Designing a minibinder against a Saccharopolyspora DUF4254 domain-containing protein

Target sequence: MSWTDHYQRQAAIRTVLDDAHRDPASALTTVPTPFTDRAQLLRALHYKWSQVLTGHLEAAVADSASTEDGHVQAVTAAHQRAAATCPALRALLDHHRDDPALRECLQREQQLLALTAGLAEPDEPTPEITRVGSALQQLLRSGRPEPERPRTRPFGQLRKLIPSR

Starting binder: DDAEEDEEEELELFMRRIEFIIERFAKKLERRFRSQSSDDNDDDREEEIEKRVRPLRDFFERRLREYLRRRRDDDEDDDRRARRRRRRRR

Predicted structure:
């Protein structure tokens, strides 16, 4: 891949993300040059997200002491920071999460999350690592922070829905 | 009301994922403690696992509370808008 192709792809991605900022659902109605189809563009978008996510994951793990024999809290916080860095990209990928073009990319991310968090080991069956990472990934998507509202604790009724100890 | 039913289903999914992650974390700790020690005192091991699980459970419970608070605020805004838009088209 030439340097010119790299810069052309970056410029096209910026255009797509500008469109997605306004409307994630319609941002991929046109596939800009140099991308040849929607699948290639989606995979490139996910790769960009993967670079942002990996950087935040590495920083969070390096900063945390492994006192709980894993990094689940650190991984969760790093994912939140990564998503806040590129909200249009995150929204676009969420909107297209069921697209077959993203299946392998999402599975690799799920495996990365599970392994980085210490919830799975590299020698476990890949489907199990993926299943663990999928559960974690879904928790990370559902709990995105609300930027404008101050923290107000929910009422105690939520304790009834979580097993008590 | 469909919104109430969807809210309960979404909450149930969120809680199931939390429990799955908590159980997974606890199992990984148990295997690690067992391999690092030949001590078979199950009560001490269970207590140590709970001590380490508690901060993680509290963390996800806090996220759940924040999610539900945000959802309640959105519902109040939607109710104001729904009164203006006539919500009889279902």

All structures and binding effects here are computed estimates that only experiments could confirm.

In terms of binding, is R17Q/R52I/R65Y an improvement or a regression over the starting design?

Prediction: Neither; it performs on par. In the binder's first helix, Gln17 keeps the arginine's contact with target Leu139 and trades Gln138 for Ala135. In the second helix, Ile52 still meets target Asp69 but cannot form the old salt bridge, while position 65 has no lasting contact either way. The starting design remains the parent sequence.

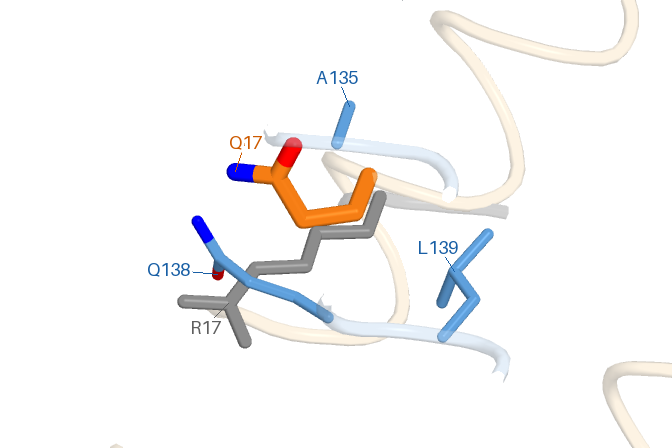
R17Q beside target Ala135, Gln138 and Leu139, with the old side chain gray, the new one orange and the target blue. Only one of the repeated predictions is pictured each time, with dashes for its possible hydrogen bonds; the description keeps to bonds found in a majority of the models.

How does R32W/R52G/D73P affect recognition of the target?

Prediction: Recognition suffers. Binder Arg32, in the first helix, and Arg52 both form salt bridges with target Asp69. Trp32 leans against Glu68 instead, and Gly52 only grazes the surface. Losing both bridges may matter, though glycine and the noncontacting Pro73 could also destabilize the second helix. The parent sequence stays.

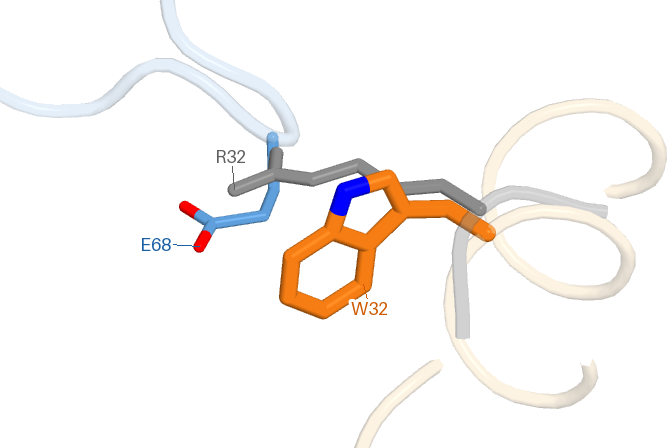
R32W near target Glu68, with the old binder overlaid on the new pose.

Does D77R make the binder stick better?

Prediction: No, binding stays roughly where it was. This second-helix position holds no steady target contact with either charge, and the substitution is dropped.

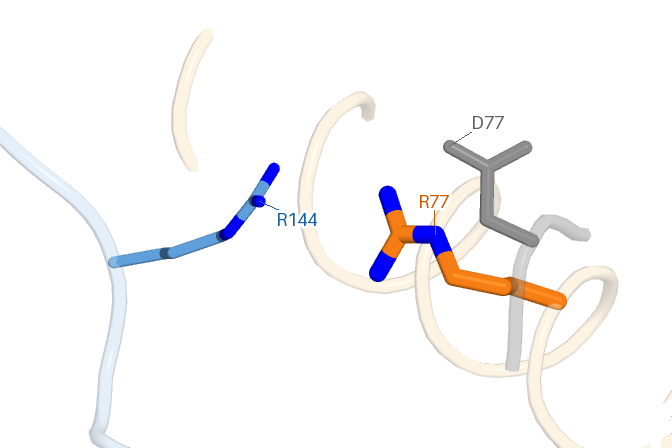
D77R with target Arg144.

Is R17M/F25Y/F60Y a gain or a loss for binding?

Prediction: Neither. Binder Met17 lies against target Gln138 and Leu139, as the arginine does. Tyr25, in the first helix, keeps target Leu119 but loses Val72. Tyr60, in the second, keeps Val72 and exchanges Leu139 for a hydrogen bond to Thr76. Gains and losses may cancel, and the parent sequence is retained.

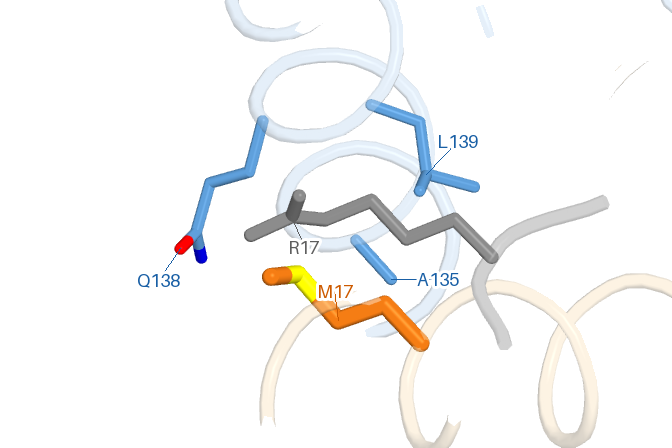
R17M with target Ala135, Gln138 and Leu139.

What does R69A do to recognition?

Prediction: Recognition looks essentially the same. Neither arginine nor alanine at this position in the binder's second helix engages the target consistently. The substitution is not kept.

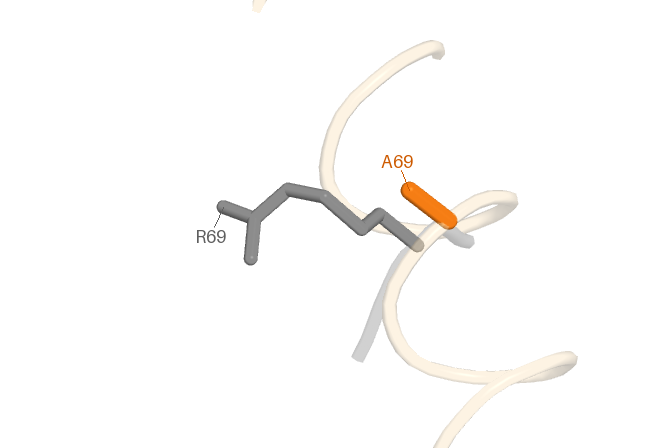
R69A, with the old binder overlaid on the new pose and no target residue close enough to draw.

Would R63L help the binder hold on?

Prediction: Yes, it improves binding. Arg63, in the second helix, only skims target Thr76, Gln80, Leu139, Leu140 and Arg144, and leucine makes no steady contact, so direct contacts do not explain the gain. Removing a charge near the target's leucines and arginine may let the binder settle more comfortably. As it moves, binder Phe25 replaces Leu29 against target Asp69. R63L joins the parent sequence.

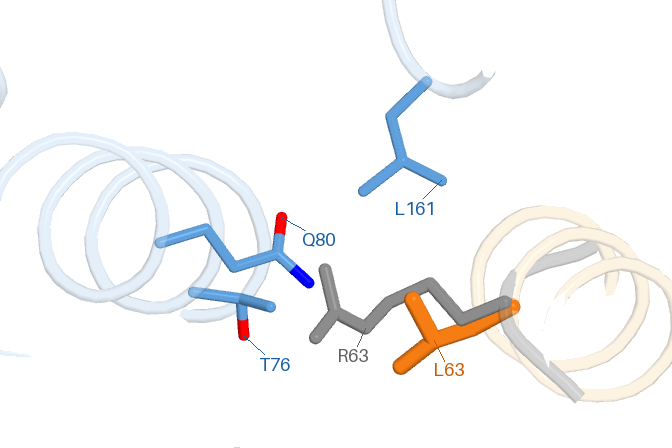
R63L with target Thr76, Gln80 and Leu161, the old binder overlaid on the new pose.

Is R70F an improvement or a regression over this new parent sequence?

Prediction: A regression. Arg70, in the binder's second helix, just brushes target Gly143, whereas phenylalanine rests against Arg144. A bulky hydrophobic ring may suit this polar edge poorly, though the contacts leave the cause open. It is discarded.

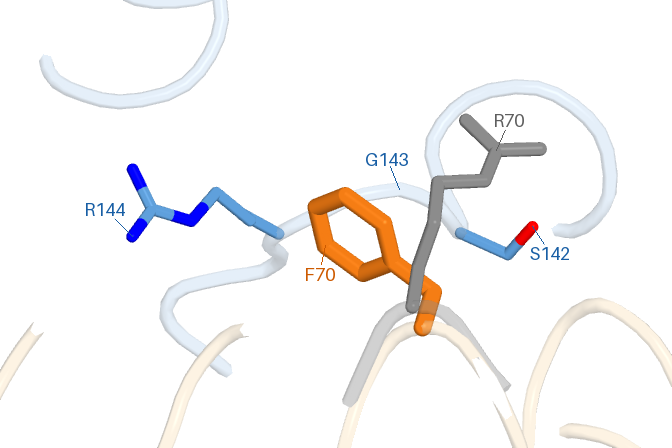
R70F with target Ser142, Gly143 and Arg144, the old binder overlaid on the new pose.

How does recognition respond to R80W?

Prediction: It is essentially unchanged. Far along the second helix, neither side chain finds a regular partner on the target, so the parent sequence stands.

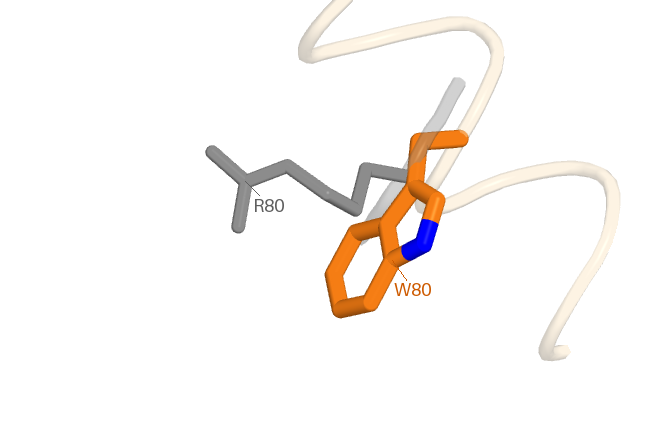
R80W, with the old binder overlaid on the new pose and no target residue within drawing range.

Does F20V/F25H/P55T tighten binding?

Prediction: No, it makes binding worse. Binder Phe20, in the first helix, spans target Arg131, Val132 and Ala135; valine reaches only Ala135. His25 meets target Glu68 and hydrogen-bonds to Asp69, but gives up Leu119. Thr55, in the second helix, is as marginal to target Gln73 as the proline, and binder Arg32 loses its Asp69 salt bridge. Reduced hydrophobic coverage is a plausible cause, although no substitution is isolated. None is kept.

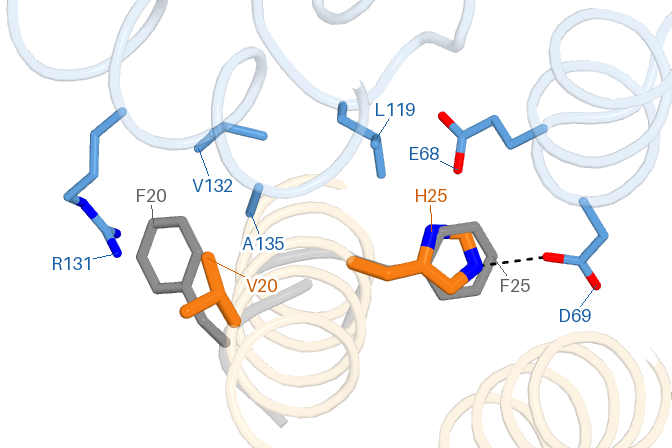
F25H and F20V with target Glu68, Asp69, Leu119, Arg131, Val132 and Ala135.

Is P55S a move forward or backward for binding?

Prediction: An improvement. Where proline hardly reaches target Gln73, serine hydrogen-bonds to both Gln73 and Asp69. Binder Phe25 gains target Glu68 and Val72, and Leu29 gains Glu68, although Arg32 loses its Asp69 bridge. Removing proline may relax the helix, but the new hydrogen bonds, which threonine does not make in the previous step, offer a more direct explanation. P55S is carried forward.

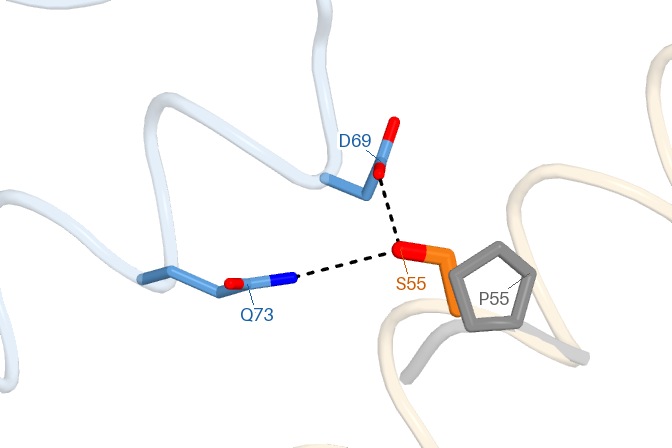
P55S with target Asp69 and Gln73.

What effect does R70N have on recognition?

Prediction: Recognition looks about the same. A faint contact with target Ser142 gives way to an equally faint one with Arg153. This edge seems to tolerate a small polar residue better than a ring. The parent sequence keeps Arg70.

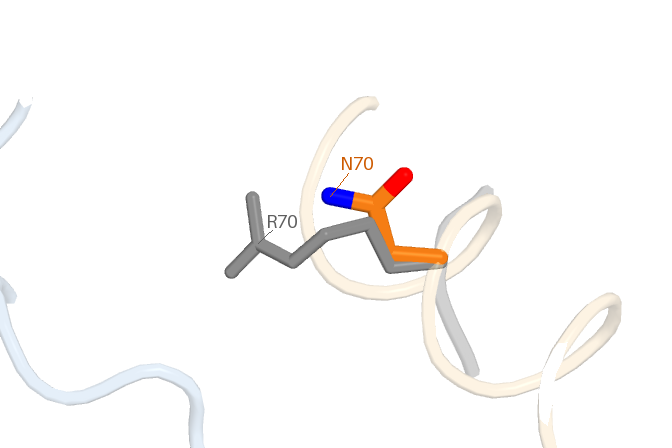
R70N, with the old binder overlaid on the new pose and no target residue near enough to show.

Does R17A strengthen the binder's grip?

Prediction: No, binding stays about level. Alanine still touches target Ala135 and Leu139, losing Gln138, which suggests that binder position 17 needs neither length nor charge. The substitution is set aside.

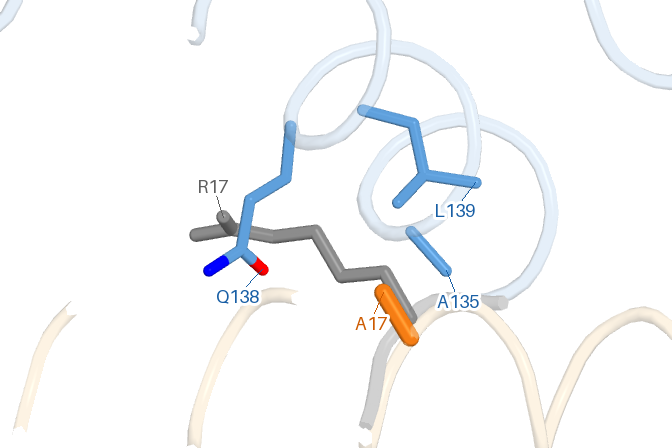
R17A with target Ala135, Gln138 and Leu139, the old binder overlaid on the new pose.

Is F20L/Y67I/R70N better or worse for binding than the parent sequence?

Prediction: A large regression. Binder Leu20 only skims target Arg131, Val132 and Ala135, which phenylalanine covers. In the second helix, Ile67 meets target Gly143 in place of the tyrosine's Ser142, and Asn70 has no steady partner. Binder Phe25 also slips off Glu68 and Val72. Since R70N alone is neutral, suspicion falls on losing one or both aromatic rings. The variant is dropped.

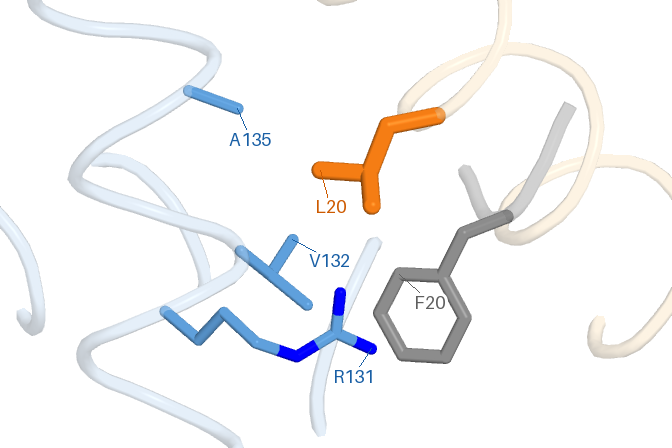
F20L with target Arg131, Val132 and Ala135.

How does R17K/L29A/F59H change recognition?

Prediction: Recognition suffers. Binder Lys17 hydrogen-bonds to target Gln138 but leaves Ala135, and Ala29, in the first helix, loses the leucine's contact with Glu68. His59, in the second, meets Gln73 and Thr76 as phenylalanine does. Binder Phe25 and Arg52 also let go of Glu68. Given the tolerance at position 17, the other two substitutions are likelier causes. The parent sequence stays.

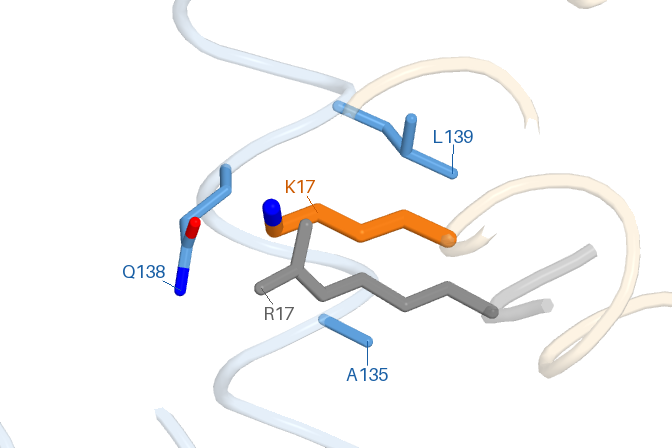
R17K with target Ala135, Gln138 and Leu139.

Does F14N/R24K/R70N make the binder stick better?

Prediction: Yes, it improves binding. In the first helix, Asn14 keeps the phenylalanine's contact with target Leu139 and adds a hydrogen bond to Ser142. Lys24 preserves the arginine's hydrogen bond to the Leu119 backbone, salt bridge to Glu124 and contact with Val132. Asn70 has no steady contact. Binder Lys28 settles against target Gly118, Ala120 and Glu121, while Arg17 and Ile21 leave Leu139 and Ser55 loses its Gln73 bond. With R70N neutral alone, the gain probably involves F14N, R24K or both. All three are kept.

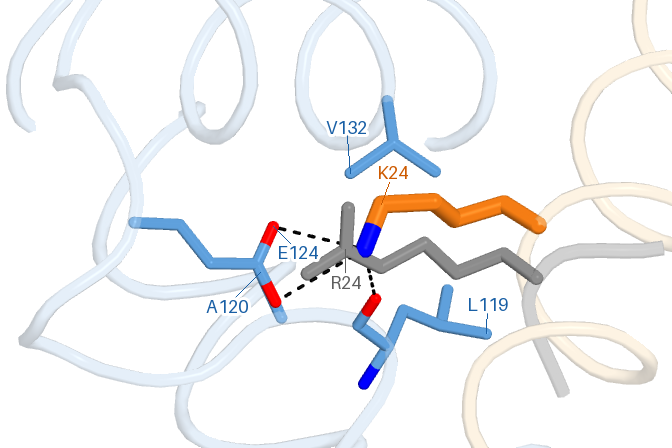
R24K with target Leu119, Ala120, Glu124 and Val132.

The best design carries F14N/R24K/P55S/R63L/R70N and is predicted to bind far better than the start, through a confidently modelled interface.

Final sequence: DDAEEDEEEELELNMRRIEFIIEKFAKKLERRFRSQSSDDNDDDREEEIEKRVRSLRDFFERLLREYLRNRRDDDEDDDRRARRRRRRRR

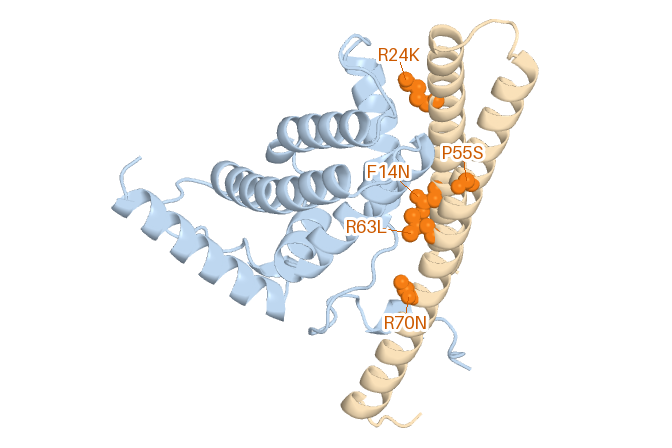
The final complex, with the target pale blue, the binder pale orange and side chains that differ from the start as orange spheres.

So what does this target want? The predictions favor hydrophobic side chains at binder positions 18, 21, 25, 56 and 60, covering target Val72, Leu119, Ala135, Leu136 and Leu139, with Phe20 over Arg131 and Val132. Around this core they favor positive charges: Lys24, Lys28 and Arg32 facing target Glu121 and Glu124, and Arg52 facing Glu68 and Asp69. Small hydrogen-bonding residues fit at binder positions 55 and 14, opposite target Asp69 and Ser142, and leucine is preferred to arginine at 63.

Binder position 17 appears permissive, and the substitutions at 69, 77 and 80 make little predicted difference. The predictions argue against phenylalanine at 70. Less firmly, because the evidence comes from combined substitutions, they discourage shrinking Phe20, Leu29 or Tyr67, placing histidine at 25 or 59, and removing Arg32 and Arg52 together.